Student: The binder covers a patch of strands, loops and helix on a PspA-associated domain-containing protein.

The target sequence is: MIIRIMGEGQFDVENVDQDLLQKYDNQVEDAVNAGNEEAARTALKALHEYVTANGKAVADDYLGSSDVVIPFVDATLAEIAELLTGEGFIPDPA

The starting binder, a 63-residue minibinder, is: SRKRRIIERIAELFAELDLTEERRENAEELIEMFEKFGVNSDRAFAEILREMARFIRLVRRQQ

Co-folded model of the target and the binder:
Amino acid sequence: MIIRIMGEGQFDVENVDQDLLQKYDNQVEDAVNAGNEEAARTALKALHEYVTANGKAVADDYLGSSDVVIPFVDATLAEIAELLTGEGFIPDPA
Amino acid sequence: SRKRRIIERIAELFAELDLTEERRENAEELIEMFEKFGVNSDRAFAEILREMARFIRLVRRQQ
């Protein structure tokens, strides 16, 4: 799975802890659904930090698309909502 | 508007490139980011434009 973080680049998250990745994603969705902008920004920053610290940055010459696009760390609630799917940014396992 | 004309010009440049399906999907993703975020934020506009320029340069280098 390739995740694009706007402002940071694309990351391969195939080998990260998938349950923890989903937990961070769920925290963003929950905060947005509650209309809590401060909580949403905090959760988004945590998701950014998890992906950048634990994911593998794609090669410099990677020119492909992403499976998921996550907004800038300072995105507004409206901007975050543009990318949410009702399952957060990252689709739940079937 | 100026941003919309720039987006349209970039879309024309993408159409002139001989893109594989995977690269075309990335080009479409970048255009969508531009339309969703770049129109309403100068910071987003600049960042996405930088990413598009990088994409064009690398595609041309590999061709």
């Amino acid at each position: 799975m390739i995740i694009r973080i706007m402002g940071e680049g694309q990351f391969d998250v195939e080998n990260v802890d998938q349950d923890l990745l989903q937990k961070y994603d769920n925290q963003v969705e929950d905060a947005v659904n509650a209309g809590n902008e401060e909580a949403a920004r905090t959760a988004l920053k945590a998701l950014h930090e998890y992906v950048t610290a634990n994911g593998k940055a794609v090669a410099d010459d990677y020119l492909g698309s992403s499976d998921v696009v996550i907004p800038f760390v300072d995105a507004t609630l409206a901007e975050i909502a543009e990318l949410l799917t009702g399952e957060g940014f990252i689709p739940d396992p079937a | 508007s100026r941003k919309r004309r720039i987006i349209e010009r970039i879309a024309e440049l993408f159409a002139e490139l001989d893109l594989t399906e995977e690269r075309r999907e990335n080009a479409e993703e970048l255009i969508e980011m531009f339309e969703k975020f770049g129109v309403n934020s100068d910071r987003a506009f600049a960042e996405i434009l930088r990413e598009m320029a990088r994409f064009i340069r690398l595609v041309r280098r590999q061709q």

How do they meet?

Tutor: The binder's second helix runs from the target's L63–S66 loop past its R4, M6 and V69 to its helical E79, E82 and L83. The third helix reaches target R4, M6, F72, D74 and the D60–L63 stretch. All structures and outcomes here come from computation, not measurement. Each mutant is compared with the incumbent, the best design so far.

Student: Do F37M and F55L make the binder grip better?

Tutor: No, predicted binding stays about the same, so the starting design stays. Methionine at 37 keeps phenylalanine's contact with target M6 and L83 but gives up E79 and E82. Leucine at 55, in helix 3, still rests against target L63. Both positions seem to tolerate another hydrophobic side chain.

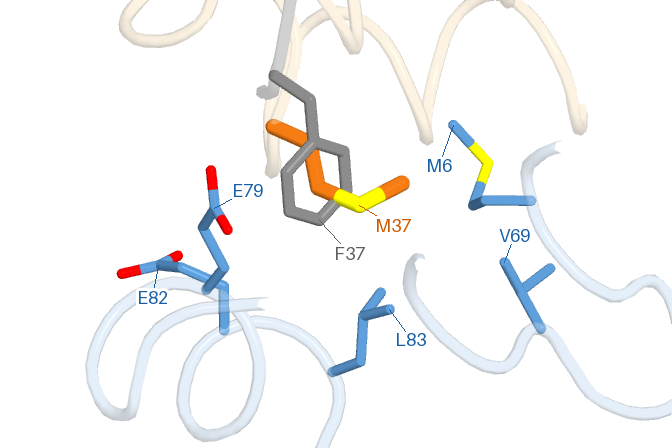
F37M beside target M6, V69, E79, E82 and L83, with the old side chain gray, the new one orange and target residues blue. Each close-up shows one of several predicted models, with close polar atoms joined by dashes; some don't hold up in repeat predictions, and the text doesn't count them.

Student: Is N26F with E29D an improvement?

Tutor: No, it is predicted to be a large step backward. In helix 2, N26 hydrogen-bonds to target R4 and the L63 and G64 backbone, while E29 forms a salt bridge with R4 and hydrogen-bonds to S66. The mutant has no reliable modelled placement, so I can only infer that a bulky ring and a shorter acid disrupt this polar network.

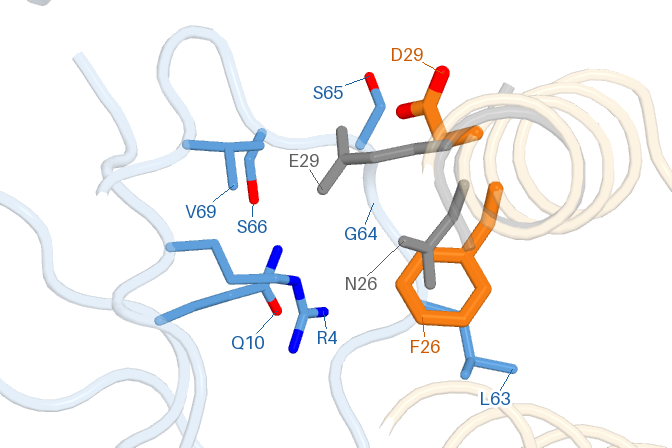
N26F and E29D with target R4, L63, G64, S65, S66 and V69.

Student: Should I worry that R23Q and F37L might wreck binding?

Tutor: No, they should enhance it, and this mutant becomes the incumbent. Glutamine at 23 touches target L63, as arginine does. Leucine at 37 keeps the ring's contacts with target M6, E79, E82 and L83, and binder S41 gains a hydrogen bond to E79. A smaller side chain may let that loop settle, though neither substitution can claim the credit alone.

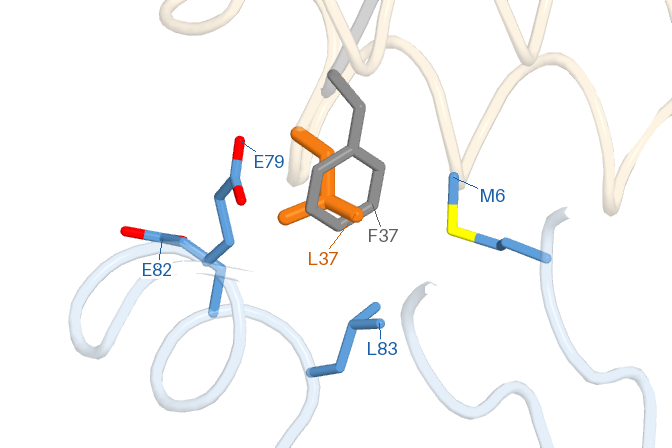
F37L among target M6, E79, E82 and L83.

Student: Do E25A and N40K strengthen binding?

Tutor: Yes, predicted binding goes up, and both carry forward. Position 25 only grazes target S65, before and after. At the end of helix 2, N40 has no lasting partner, whereas lysine forms a salt bridge with target E82. That charge pair is the likelier explanation, although alanine also favors helices.

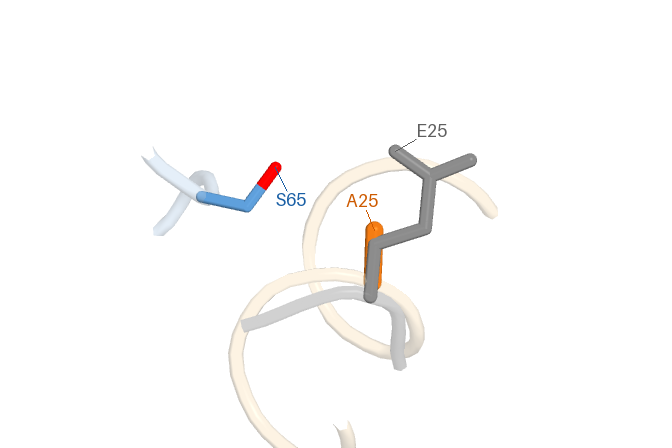
E25A next to target S65.

Student: Does A44E with Q62E improve on the incumbent?

Tutor: No, it is a big step backward in the predictions. A44, in helix 3, sits against target F72. Glutamate keeps that contact but brings negative charge near target E79, which probably repels it. Position 62 only skims target D61 and L63 either way.

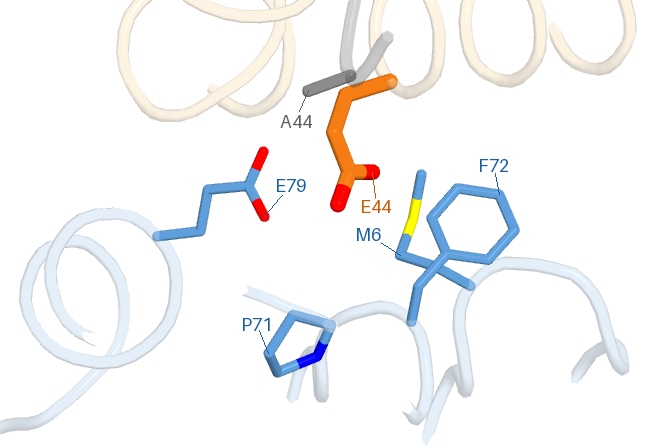
A44E with target M6, P71, F72 and E79.

Student: Could M33L and V59E hurt binding?

Tutor: Yes, it is predicted to worsen sharply. M33 reaches from helix 2 across target R4, M6 and V69, while leucine retains only V69. The shorter, branched side chain seems unable to fill the same space. Position 59 remains marginal to target L63, but its new charge could contribute.

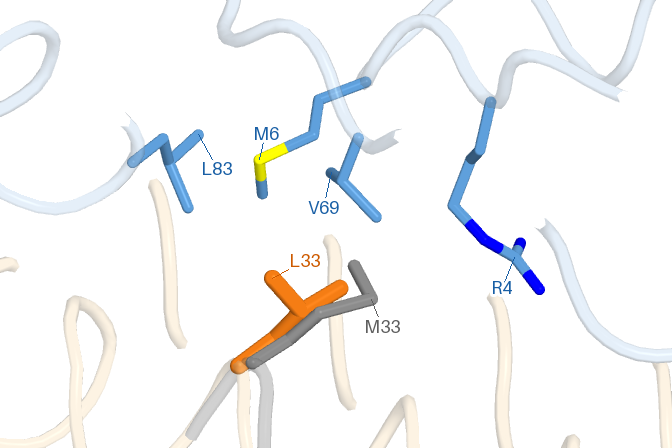
M33L with target R4, M6, V69 and L83.

Student: Do A44S and R54Q make it bind better?

Tutor: No, it is predicted to bind worse. Serine at 44 only brushes target F72, where alanine makes proper contact. Glutamine at 54, also in helix 3, loses arginine's hydrogen bond to the target's D60 backbone. Either loss could matter; a polar group may be a poor match for the F72 ring.

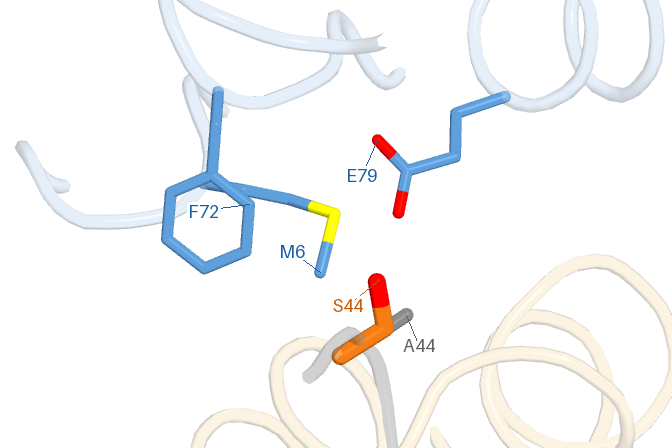
A44S near target M6, F72 and E79.

Student: Is the Q23M and E29Q mutant an improvement?

Tutor: No, the predictions make it a step backward. Methionine at 23 turns a faint contact with target L63 into a fuller one. Glutamine at 29, however, trades the salt bridge to target R4 for a neutral hydrogen bond and loses the bond to the S66 side chain. Those losses plausibly outweigh the added packing.

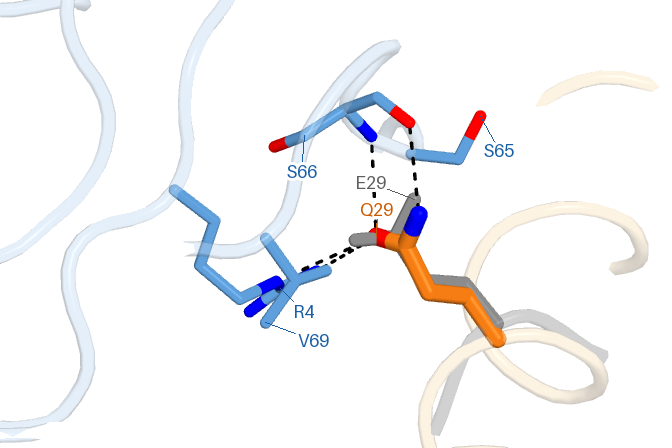
E29Q with target R4, S65, S66 and V69.

Student: Should L30F and R43H worry me?

Tutor: Yes, binding is predicted to worsen. Histidine at 43, early in helix 3, still meets target F72 but lacks arginine's salt bridge to D74, probably because it is shorter and mostly uncharged. Position 30 hardly reaches target R4 with either side chain, although binder E51 loses its salt bridge to R4.

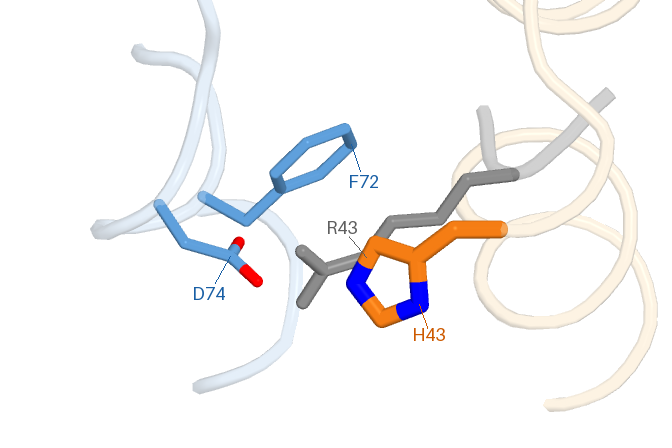
R43H beside target F72 and D74.

Student: Do A25I and N26A help binding?

Tutor: No, predicted binding drops. Isoleucine at 25 now lies against target S65, which alanine only grazes. Alanine at 26 stays by target G64 and S65 but loses the hydrogen bond to R4 and contact with L63. I infer that the new packing cannot replace asparagine's amide.

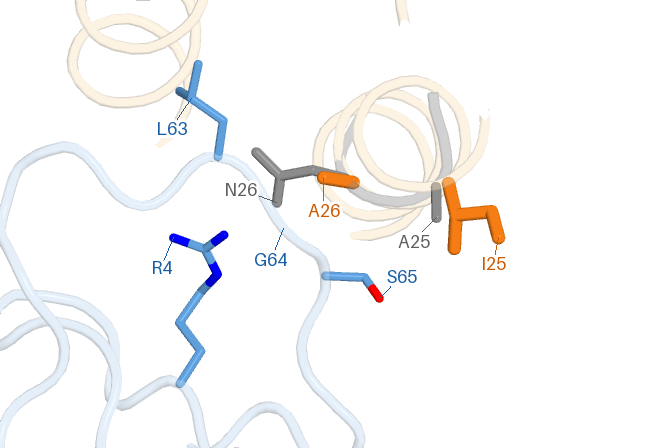
N26A and A25I with target R4, L63, G64 and S65.

Student: Is N26D with E29D better than the incumbent?

Tutor: No, it is predicted to be much worse. Aspartate at 26 gains a salt bridge to target R4. Aspartate at 29, one carbon shorter than glutamate, loses its own, along with target V69 and the S66 side-chain bond. An acid near R4 is apparently insufficient; its position and reach seem to matter.

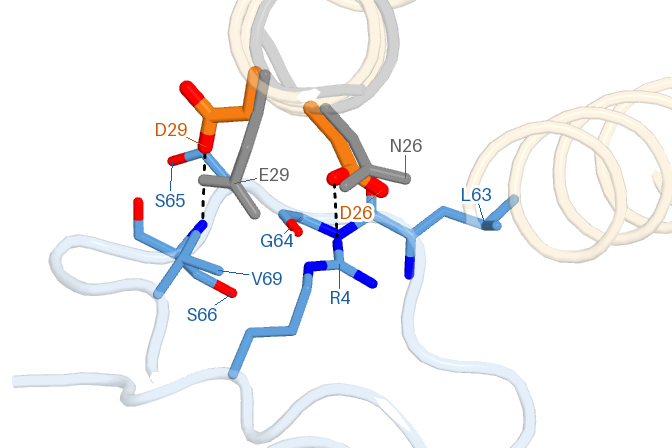
N26D and E29D with target R4, L63, G64, S65, S66 and V69.

Student: Might E22Q and K36R spoil binding?

Tutor: No, they are expected to enhance it, and this is the new incumbent. Glutamine at 22 keeps touching target G64 and adds contact with Y62, including a backbone hydrogen bond. Arginine at 36 stays against target L83 and gains hydrogen bonds to the E82 and L83 backbone. Amide and guanidinium groups can donate to backbone carbonyls, so both ends of helix 2 may benefit.

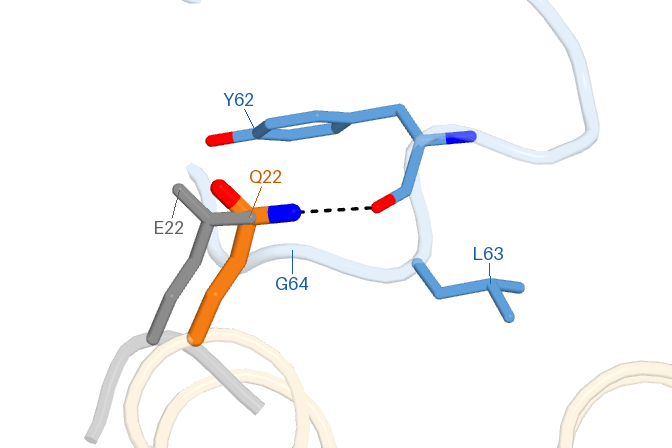
E22Q beside target Y62, L63 and G64.

Student: Do A25G and R43E make it bind better?

Tutor: No, it is predicted to bind far worse. Glutamate at 43 still touches target F72, but arginine's salt bridge to D74 gives way to neighboring negative charges, a likely penalty. Glycine at 25 remains peripheral to target S65, though it could loosen the helix.

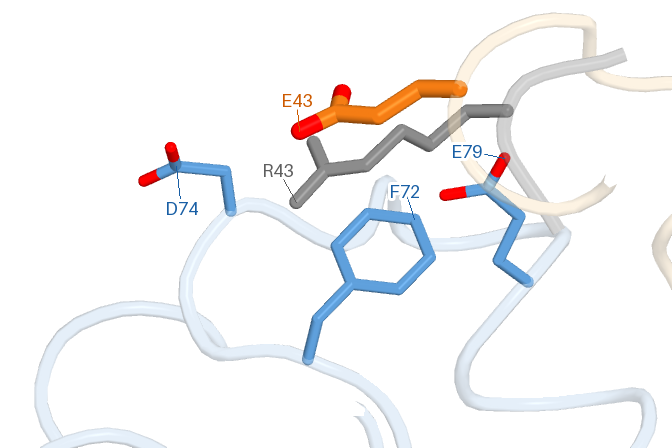
R43E with target F72, D74 and E79.

Student: Is I7V with L30Y an improvement?

Tutor: No, it is predicted to be on par, so the incumbent stays. Position 7, in helix 1, has no persistent target contact either way. Unlike leucine, tyrosine at 30 lies against target R4 and hydrogen-bonds to it, but binder E51 loses its salt bridge there. The changes may cancel, with tyrosine's hydroxyl supplying a bond that phenylalanine cannot.

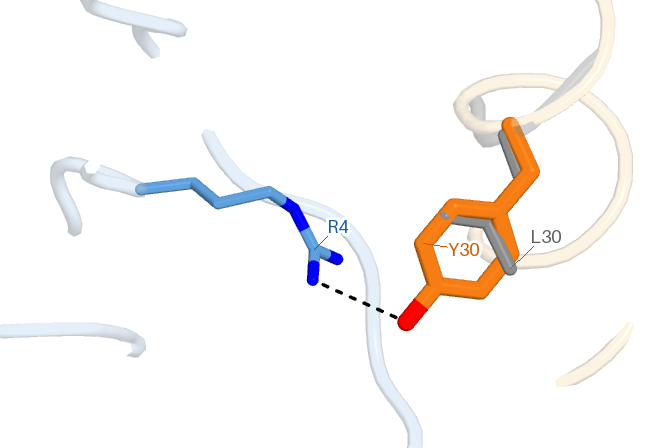
L30Y next to target R4.

Student: Are L13R and E51Q a danger to binding?

Tutor: Yes, it is predicted to fall a long way. E51 forms a salt bridge from helix 3 to target R4, which glutamine scarcely reaches, and here nothing replaces it. Position 13 stays off the interface, but swapping leucine for arginine could disturb the binder's fold, so the cause is uncertain.

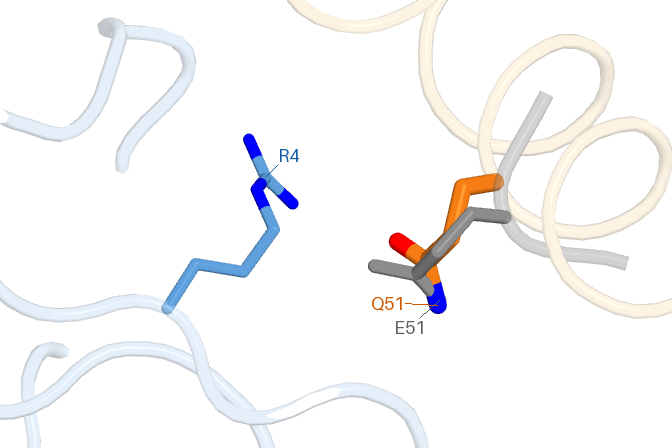
E51Q next to target R4.

Student: Do Q22E and E29Q improve the grip?

Tutor: No, predicted binding is much worse. Returning to glutamate at 22 leaves only the contact with target G64 and forfeits Y62. Glutamine at 29 again gives up the salt bridge to target R4 and the S66 side-chain bond. The costs may add together.

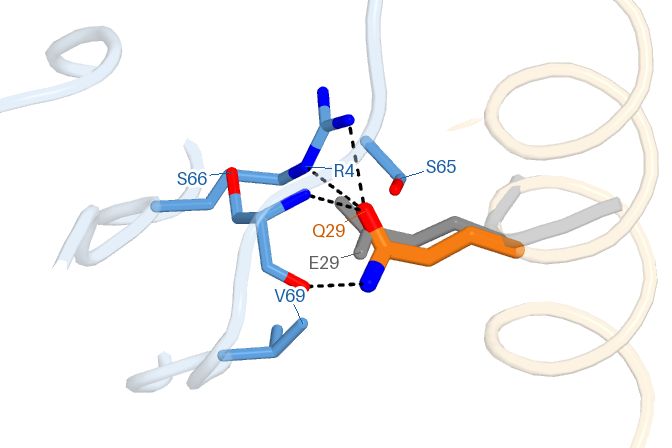
E29Q among target R4, S65, S66 and V69.

Student: Does E29Y with R54F beat the incumbent?

Tutor: No, it is a large predicted step backward. The rings replace E29, which pairs with target R4, and R54, which in this incumbent has both a salt bridge and a backbone hydrogen bond to target D60. No trustworthy arrangement emerges for the complex, so lost charge pairs and added bulk are only plausible causes.

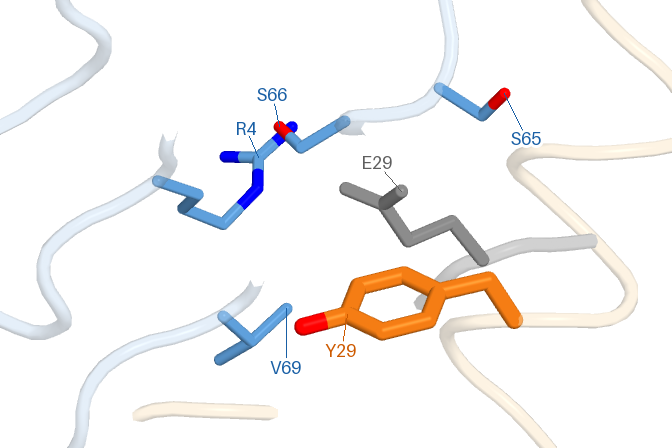
E29Y with target R4, S65, S66 and V69.

Student: Should I be nervous about S41D and V59Y?

Tutor: Yes, binding is predicted to worsen greatly. S41, in the loop between helices 2 and 3, touches and hydrogen-bonds to target E79. Aspartate loses that and sets acid beside acid, which probably repels. Tyrosine at 59 only brushes target L63, like valine, though binder Q22 also loses its hold on target Y62 and G64.

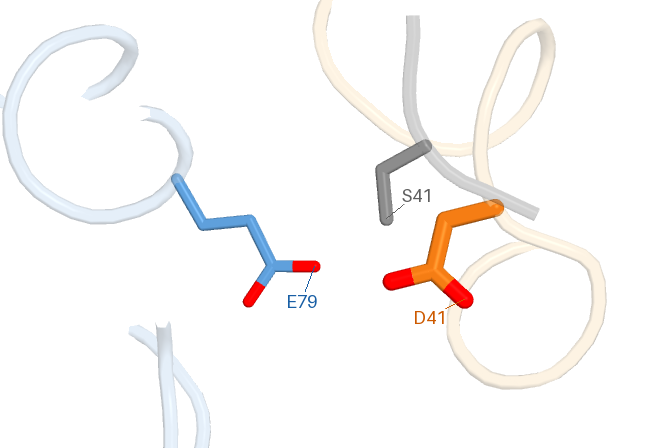
S41D beside target E79.

Student: Do E29Q and I31L make it bind better?

Tutor: No, it is predicted to bind far worse. Position 31, in helix 2, has no regular target partner before or after. Glutamine at 29 preserves the packing but again lacks the salt bridge to target R4 and the S66 side-chain bond. With so conservative a companion substitution, this points strongly toward glutamate's charge, without proving it.

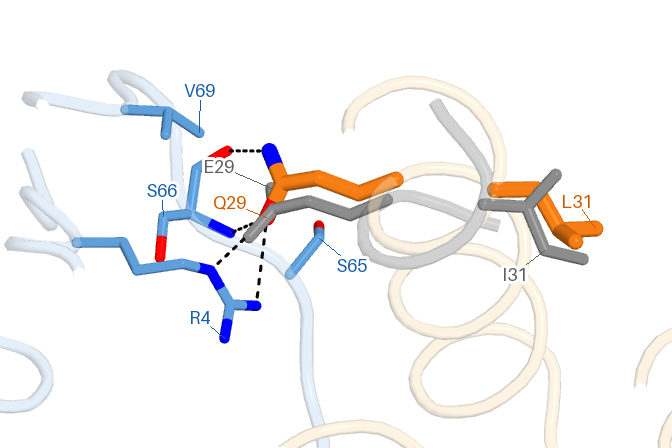
E29Q and I31L with target R4, S65, S66 and V69.

Student: Which design comes out best overall?

Tutor: The incumbent carrying E22Q, R23Q, E25A, K36R, F37L and N40K. It is predicted to bind far better than the start, with a confidently modelled interface.

Its sequence is: SRKRRIIERIAELFAELDLTEQQRANAEELIEMFERLGVKSDRAFAEILREMARFIRLVRRQQ

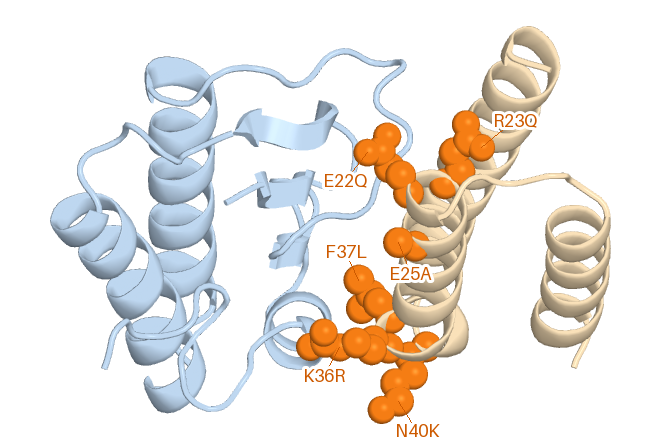
The whole final complex, with the target pale blue, the binder pale orange and side chains that differ from the start as orange spheres.

Student: So what does this target want from a binder?

Tutor: Substitutions come in pairs, so individual preferences are inferences. Around target R4, the predictions favor glutamate at binder 29 and 51 and asparagine at 26. Every mutant that replaces E29 fares worse.

They favor hydrophobic cover for target M6, V69 and L83, from binder M33, L37 and I48, with a small alanine at 44 against target F72. Target L63 meets binder F55 and L58, and leucine seems tolerated at 55.

Toward the target's acids, they favor lysine at 40 for E82, arginine at 43 for D74, arginine at 54 for D60 and serine at 41 for E79. Glutamine at 22 and arginine at 36 add hydrogen bonds to the target backbone.

They argue against acids at binder 41, 43 and 44, bulky rings at 26 and 29, a shorter branched side chain at 33, and shortening or neutralizing the glutamate at 29.